Mutating a nanobody against pyridoxamine 5'-phosphate oxidase

Target, pyridoxamine 5'-phosphate oxidase: MDTVERTGTGAPVGSGGLATAERPRASAGLAELTPEESYALLATVPVGRIVYTDHALPAIQPVNFVLDGPDVVFRTAEGSKLAVAASRAVVAFEVDSFDADARSGWSVVLVGRTFEVTEPVERARLLALPLVTFVPGVRDRVIKVVPRIVTGRRILR

Starting nanobody (numbered sequentially, not by an antibody scheme): QVQLVESGGGLVQAGGSLRLSCAASGFTSSSYIIYWYRQAPGKEREWVAAIYSSSGKTRYADSVKGRFTISRDNAKNTVYLQMNSLKPEDTAVYYCNVNEFGDTGELDRYWGQGTQVTVSA

Predicted starting complex, target first:
């Protein structure tokens, strides 16, 4: 299938900022991560935070997750407010790791649309991914976040 | 515009091999990730493999790990998927996909038209 999918602005912004193609040099203390670095870091932490809208208010919930290619996959309980509120919505997904003693760390934010995976064969495939749940109880609903924007930052000392 | 053209699909017996090619052009950014996906009849499109543009690192879905290898020839602007030890469940249309990243982290996704792989028992 030959399709094009764009996020954010679909065309170059007008006159401003044309002079440079390089990533900004990090100032002391903060650097931008490349998308590759961001994805590498996502694989090192088993918990992220989904940020969604619940009855017109922002909500945040920690979830265990894995990557399926570029996409975030997590599981949730039947009847959960997260599954209802996040389905087919645009959400943010944030992962970080900070060491207060070293004053260093990183954060990655994905912005994208969520989908509940209901097709039985695909759902079974995603449930077989190595996702460790830390809380007792059945989490049969599979949610996928398909990123449209990926940003990452690292605190440098 | 990024343009992607897959080739190399065909009919092969179980246990055999095929190499798919994806000729890629039209990048406006040096920051992109190239993926292979596949879609069997009546199923959702599923991720198979990825190769990162700058590092060359690769990632694979568990179902193909050890059997498939993604690689890149920068001189030819071509990405390959070497598929070994093929099984009937590998039968699908295989798609090349690019996620190209802009300065603000916005990504654009580009898809090829696909190439059919059929693995007979």
């Amino acid at each position: 299938m030959d399709t094009v999918e764009r996020t954010g602005t679909g065309a170059p912004v007008g006159s401003g900022g044309l002079a440079t193609a390089e990533r900004p040099r990090a100032s002391a203390g903060l650097a931008e991560l490349t998308p590759e670095e961001s994805y590498a870091l996502l694989a090192t932490v088993p918990v992220g935070r989904i940020v969604y809208t619940d009855h017109a208010l922002p909500a945040i919930q920690p979830v265990n997750f894995v990557l399926d290619g570029p996409d975030v996959v997590f599981r949730t309980a039947e009847g959960s407010k997260l599954a209802v509120a996040a389905s087919r919505a645009v959400v943010a997904f944030e992962v970080d790791s900070f060491d207060a003693d070293a004053r260093s760390g990183w954060s990655v934010v994905l912005v994208g649309r969520t989908f509940e995976v209901t097709e039985p064969v695909e759902r079974a495939r995603l449930l077989a991914l190595p996702l460790v749940t830390f809380v007792p109880g059945v989490r049969d609903r599979v949610i996928k976040v398909v990123p449209r924007i990926v940003t990452g930052r690292r605190i440098l000392r | 515009q990024v343009q992607l053209v897959e080739s190399g699909g065909g009919l092969v017996q179980a246990g055999g091999s095929l190499r798919l090619s994806c000729a890629a052009s039209g990048f406006t950014s040096s920051s992109y990730i190239i993926y292979w996906y596949r879609q069997a009849p009546g199923k959702e499109r599923e991720w198979v493999a990825a190769i990162y543009s700058s590092s060359g690192k690769t990632r694979y879905a568990d179902s193909v790990k050890g059997r498939f290898t993604i690689s890149r020839d920068n001189a030819k602007n071509t990405v390959y998927l070497q598929m070994n030890s093929l099984k009937p469940e590998d039968t699908a249309v295989y798609y090349c996909n690019v996620n190209e990243f802009g300065d603000t982290g916005e990504l654009d996704r580009y898809w090829g038209q696909g190439t059919q792989v059929t693995v007979s028992a």

All structures and binding effects here are computed, not measured.

1. The first round pairs F101V with L107H, both in the nanobody's CDR3. F101 rests against target P35 and V150, while L107 lies on target P147 and R148 and shares a backbone hydrogen bond with R148. The pair is predicted to be very harmful, so the starting design remains the baseline. No reliable binding pose emerges. Shrinking one hydrophobic side chain and making another polar probably weakens the packing, though either mutation could be responsible.

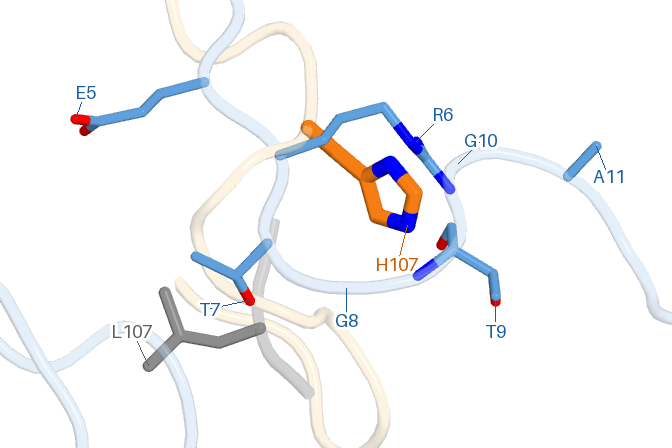
L107H overlaid on the baseline pose near target E5 to A11, with the old side chain gray, the new one orange and target residues blue. Here and below, any dashes link polar atoms that lie close in one sampled model; the discussion ignores those that don't recur across predictions.

2. Next comes I33T in CDR1, where the isoleucine only grazes target Y39. This mutation is expected to reduce affinity sharply and is discarded. The model cannot place the variant with confidence. Threonine is smaller and more polar, so a hydrophobic side chain may matter more beside that aromatic ring than the light contact suggests.

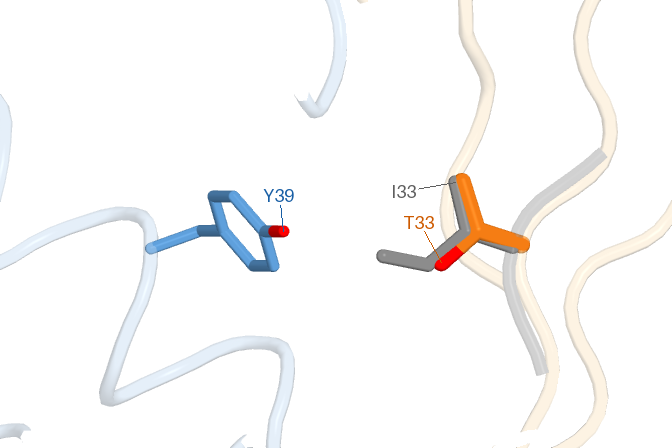
I33T overlaid on the baseline pose, with target Y39.

3. E106D shortens a CDR3 side chain that leans on target I149. It is predicted to be harmful, and the baseline keeps its glutamate. The binding pose becomes uncertain. Since the charge is the same, the likely issue is length: aspartate has one less methylene to lay against the isoleucine.

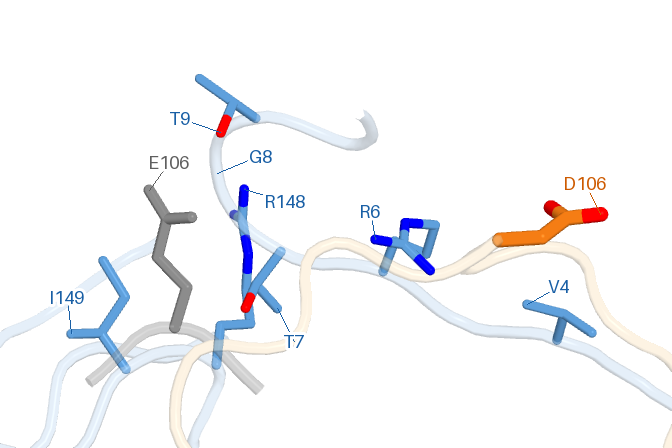
E106D overlaid on the baseline pose, with target residues including R6, R148 and I149.

4. I33L revisits the light contact with target Y39, alongside G105K in CDR3, where the glycine backbone hydrogen-bonds to the backbone of target V150. A large drop in affinity is expected, and neither mutation is kept. There is no dependable pose to inspect. Lysine may crowd the close approach to the target strand, but the reshaped side chain at 33 could also contribute.

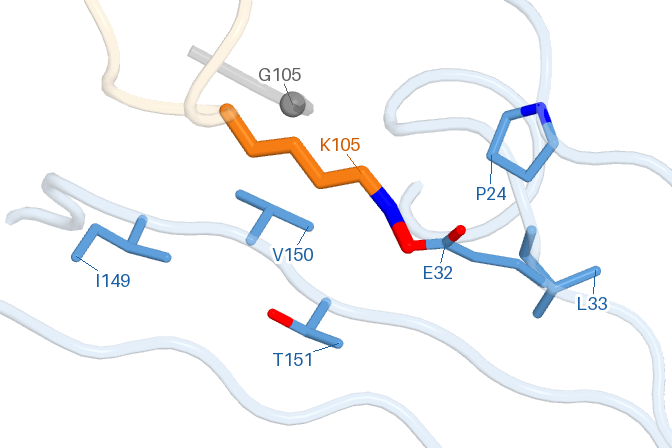
G105K with target residues including L33, I149, V150 and T151.

5. This round combines Y32K in CDR1 with S53G in CDR2. Y32 brushes target E36, and S53 hydrogen-bonds to that glutamate through both its backbone and its side chain. Together they are predicted to be very harmful, leaving the baseline as it is. The variant has no well-defined pose. A lysine near a glutamate looks attractive on paper, but glycine removes a hydroxyl that holds the carboxylate, a plausible cost that this pair does not isolate.

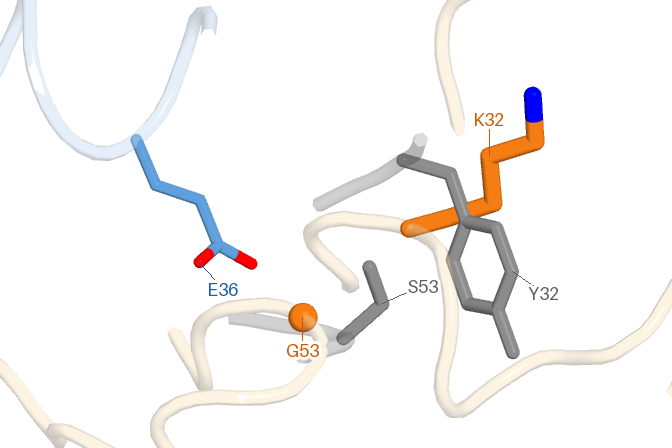
S53G and Y32K overlaid on the baseline pose, with target E36.

6. R109Y and Y110K change the end of CDR3. R109 makes a backbone-to-backbone hydrogen bond with target E5 and another hydrogen bond to the backbone of target P147, while Y110 just reaches target V4 and R6. The combination is expected to reduce affinity greatly and is dropped. With no trustworthy pose, losing the arginine's bond to P147 is only one candidate explanation.

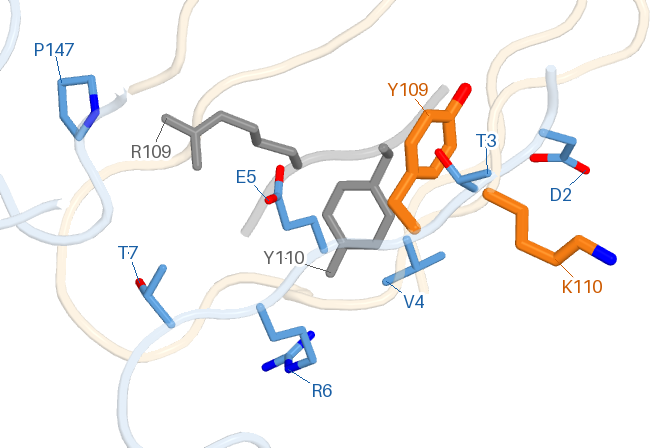
R109Y and Y110K overlaid on the baseline pose, with target D2 to T7 and P147.

7. Y52F removes the hydroxyl from a CDR2 tyrosine that sits against target E36. The mutation is predicted to be helpful and becomes part of the baseline. F52 still lies against E36, and the nanobody's pose shifts. The ring appears sufficient for this contact, and dropping the hydroxyl may let it settle more comfortably on the target helix, although the contacts alone do not explain the gain.

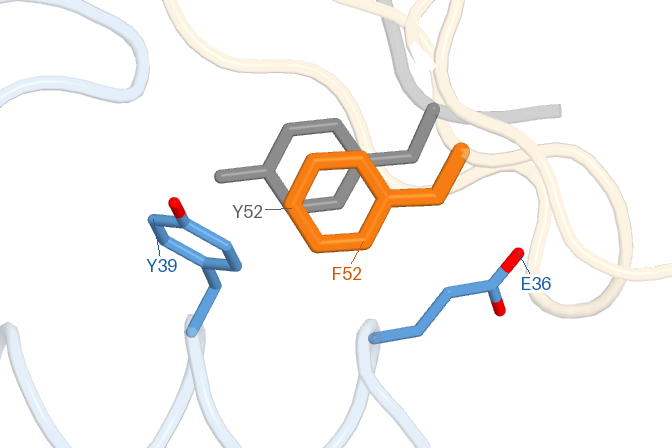
Y52F with target E36 and Y39.

8. On the Y52F baseline, Y32L is tried with R109Q. Y32 still skims target E36, and R109 still hydrogen-bonds to the backbone of target P147. Affinity is expected to fall steeply, so both are set aside. The complex is not modelled with confidence. Glutamine can donate hydrogen bonds but lacks arginine's reach and charge, which may matter here, as may the lost ring at 32.

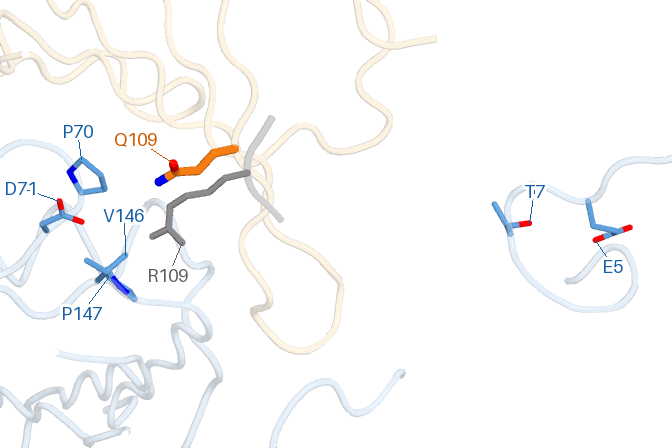
R109Q with target residues including P70, D71, V146 and P147.

9. Y110F takes the hydroxyl off a CDR3 tyrosine that has no consistent target contact in the current baseline. The change is predicted to be very harmful, and the tyrosine stays. No convincing pose is found, and the contacts offer no explanation. The hydroxyl might help support the loop's own shape, but that is a guess.

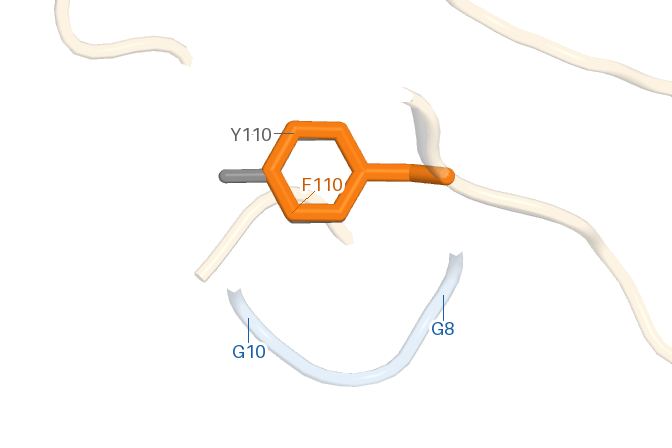
Y110F overlaid on the baseline pose, with target G8 and G10.

10. D103G removes a CDR3 side chain that makes only glancing contact with target G17, L18 and R23. It is expected to reduce affinity substantially and is not adopted. The pose is no longer reliable. So light a contact hardly accounts for this, and the aspartate may instead help organize CDR3, which glycine would make more flexible.

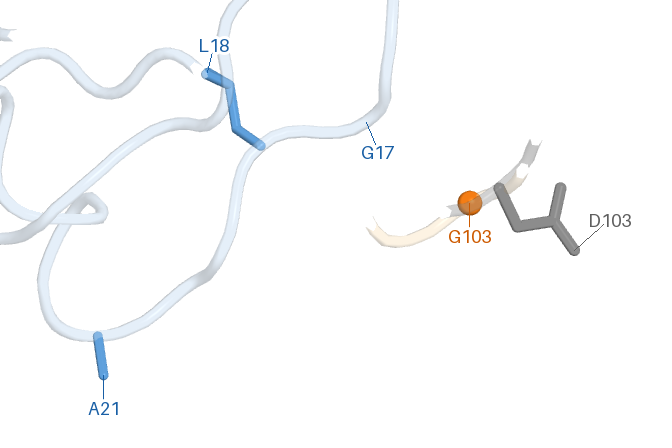
D103G with target G17, L18 and A21.

11. F52H alters the CDR2 ring resting on target E36, and Y110T alters a CDR3 residue with no lasting target contact. This pair is predicted to be very harmful, so the baseline holds. The model gives no clear placement. Histidine makes the ring smaller and more polar, but position 110 is already sensitive in round 9, so this says little about histidine at 52.

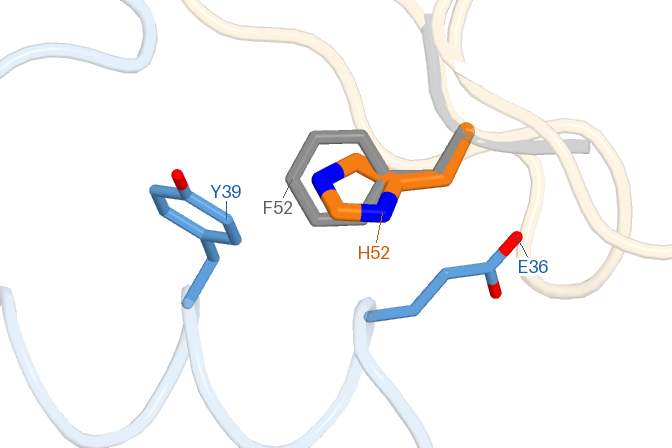
F52H overlaid on the baseline pose, with target E36 and Y39.

12. Y32I comes with D108F. The CDR1 tyrosine lightly touches target E36, and the CDR3 aspartate has no regular partner on the target. The two are expected to reduce affinity severely and are left behind. No credible pose results, and the old contacts do not say why. Every replacement of Y32 so far has come with a second mutation, so its own importance is unresolved.

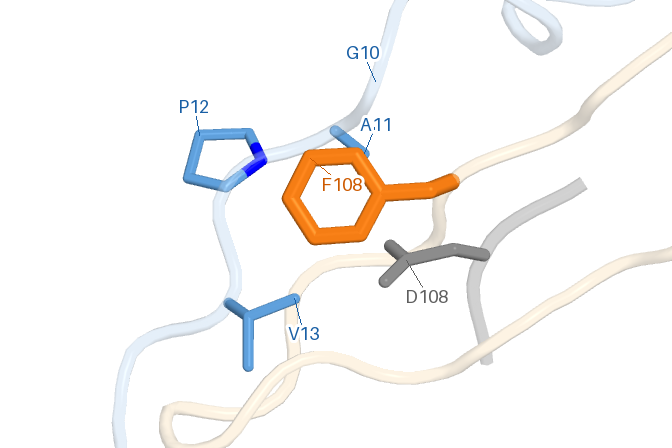
D108F overlaid on the baseline pose, with target G10, A11, P12 and V13.

13. Here the mutations are T28L, at a CDR1 position with no stable target contact, and G105P, at the glycine whose backbone bonds to target V150. The result is predicted to be very harmful, and the baseline is unchanged. The binding pose is unresolved. Proline has no backbone NH and restricts the chain's angles, so it could disrupt pairing with the target strand. That fits the suspicion about lysine in round 4, though neither round tests position 105 alone.

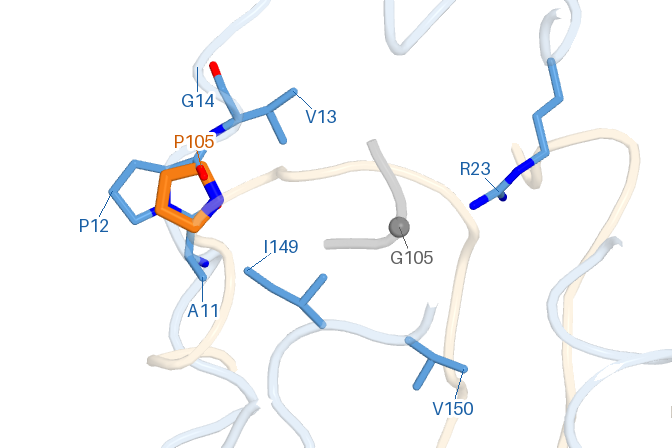
G105P overlaid on the baseline pose, with target residues including R23, I149 and V150.

14. D103L and Y110F are combined in CDR3. D103 sits at the fringe of target G17, L18 and R23, while Y110 holds no steady contact. A large loss of affinity is expected, and the pair is rejected. Again the pose is uncertain. Y110F does comparable damage alone, so all that can be said for leucine at 103 is that it does not rescue it.

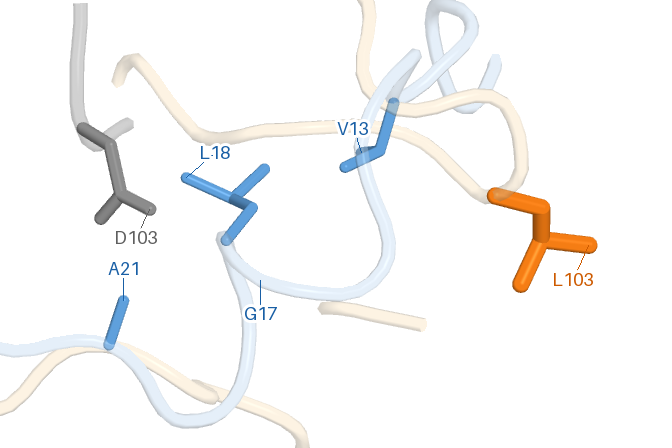
D103L overlaid on the baseline pose, with target V13, G17, L18 and A21.

15. R109H changes only the arginine that hydrogen-bonds to the backbone of target P147. It is predicted to be very harmful, so R109 stays. The variant cannot be placed reliably. This time the effect belongs to position 109 alone. Histidine is shorter and mostly uncharged, which suggests that the site needs a long, positive hydrogen-bond donor, consistent with the rounds involving tyrosine and glutamine.

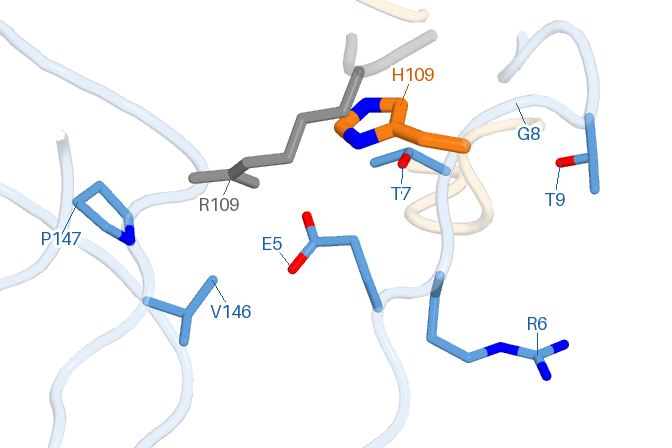
R109H overlaid on the baseline pose, with target residues including E5, V146 and P147.

16. F101I is paired with R109S. F101 now nestles against target P35, Y39 and V150, and R109 bonds to the P147 backbone. These mutations are expected to reduce affinity heavily, and neither is retained. No firm pose remains. Serine's short reach could be enough to explain it, given round 15, so the cost of losing the F101 ring cannot be separated out.

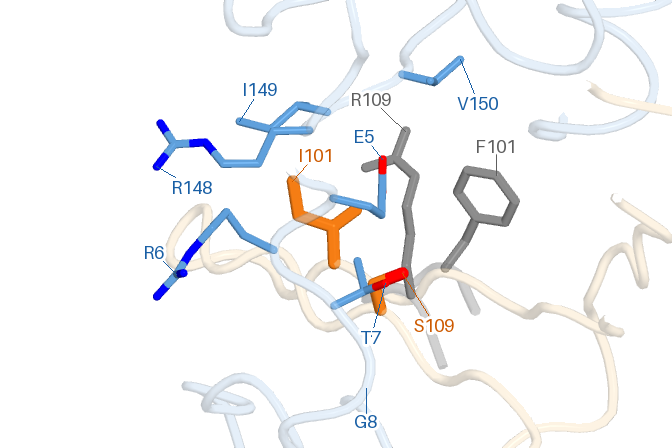
F101I and R109S overlaid on the baseline pose, with target residues including R148, I149 and V150.

17. I34M in CDR1 is tried with N99L in CDR3. I34 makes no consistent contact with the target, and N99 only brushes target P70. The pair is expected to enhance affinity, and both join Y52F in the baseline. L99 packs against target Y39, while M34 still has no steady contact. The pose shifts, and the nanobody's L107 gains contacts with target I149 and V150. Replacing a polar amide with leucine beside an aromatic ring is a plausible source of the gain, but methionine may also help by adjusting the nanobody's internal packing.

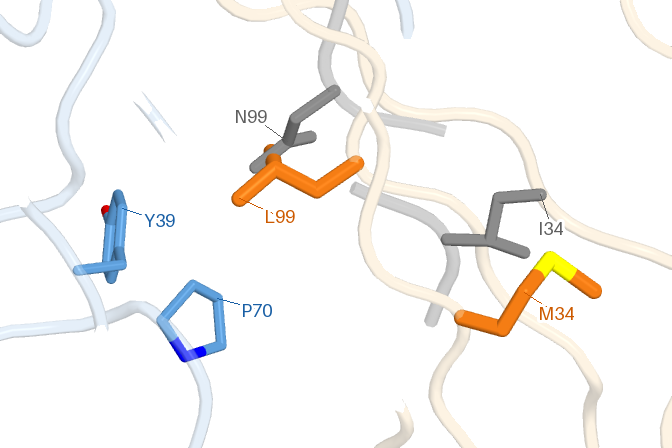
N99L and I34M with target Y39 and P70.

18. Y35S in CDR1 is combined with K57L in CDR2. Y35 lies against G69 and P70 in a target loop, and K57 barely reaches target A40. Together they are predicted to be helpful, and both are carried into the baseline. L57 now packs on A40, S35 has no steady target contact, and the nanobody's framework W47 loses its contact with target D68. Leucine probably suits the alanine's small nonpolar surface better than lysine does, and serine may relieve crowding at the loop. The two effects are not tested separately.

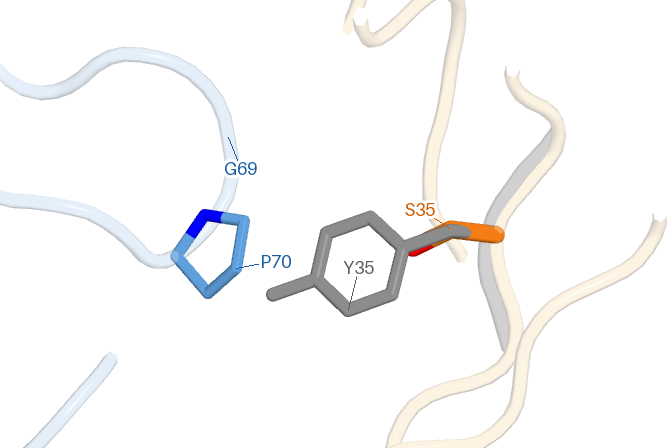
Y35S with target G69 and P70.

The best design overall carries I34M, Y35S, Y52F, K57L and N99L. It has a confidently modelled interface and is expected to have much higher affinity than the starting nanobody.

Final sequence: QVQLVESGGGLVQAGGSLRLSCAASGFTSSSYIMSWYRQAPGKEREWVAAIFSSSGLTRYADSVKGRFTISRDNAKNTVYLQMNSLKPEDTAVYYCNVLEFGDTGELDRYWGQGTQVTVSA

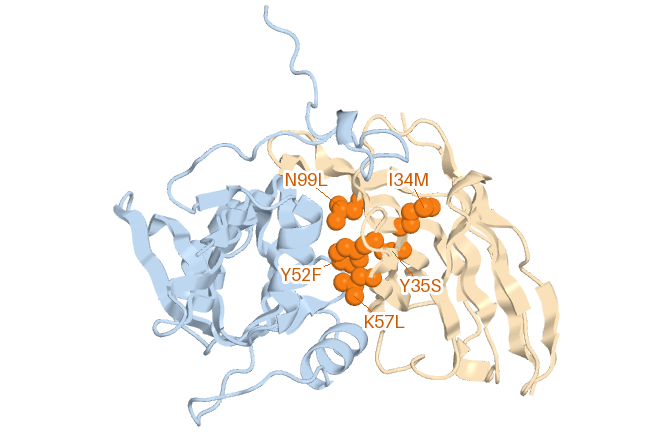
The whole final complex, with the target pale blue, the nanobody pale orange and side chains that differ from the start shown as orange spheres.

So what does this target want? The predictions favor hydrophobic cover over the helix bearing target P35, E36, Y39 and A40. In the final model, the nanobody's I33, F52, L99 and F101 all pack on Y39, with F52 and L57 covering A40 and F101 reaching P35. Target E36 also takes hydrogen bonds from the nanobody's S31, S53 and S54, so small polar donors suit that spot. The nanobody's R59 adds a hydrogen bond to the A40 backbone.

Along the target strand from P147 to V150, the predictions favor keeping CDR3's backbone pairing, with G105 bonded to target V150 and L107 to target R148. That goes with a hydrophobic side chain at 107, glutamate rather than aspartate at 106, and arginine at 109, which bonds to the target P147 backbone and forms a salt bridge with target D71 in the final model. Framework residues complete the interface, though none is tested by mutation: K43 meets target V121, E44 meets target E122, W47 meets target G69, and E46 forms a salt bridge with target R125.

The clearest things to avoid, each predicted to be harmful on its own, are I33T, D103G, E106D, R109H and Y110F. Replacements at nanobody positions 32, 53, 101, 105 and 107 also deserve caution, though that evidence comes only from pairs. The predictions favor keeping D103 and Y110 even though they hardly touch the target, so a sparse set of contacts does not mean a position is free to change.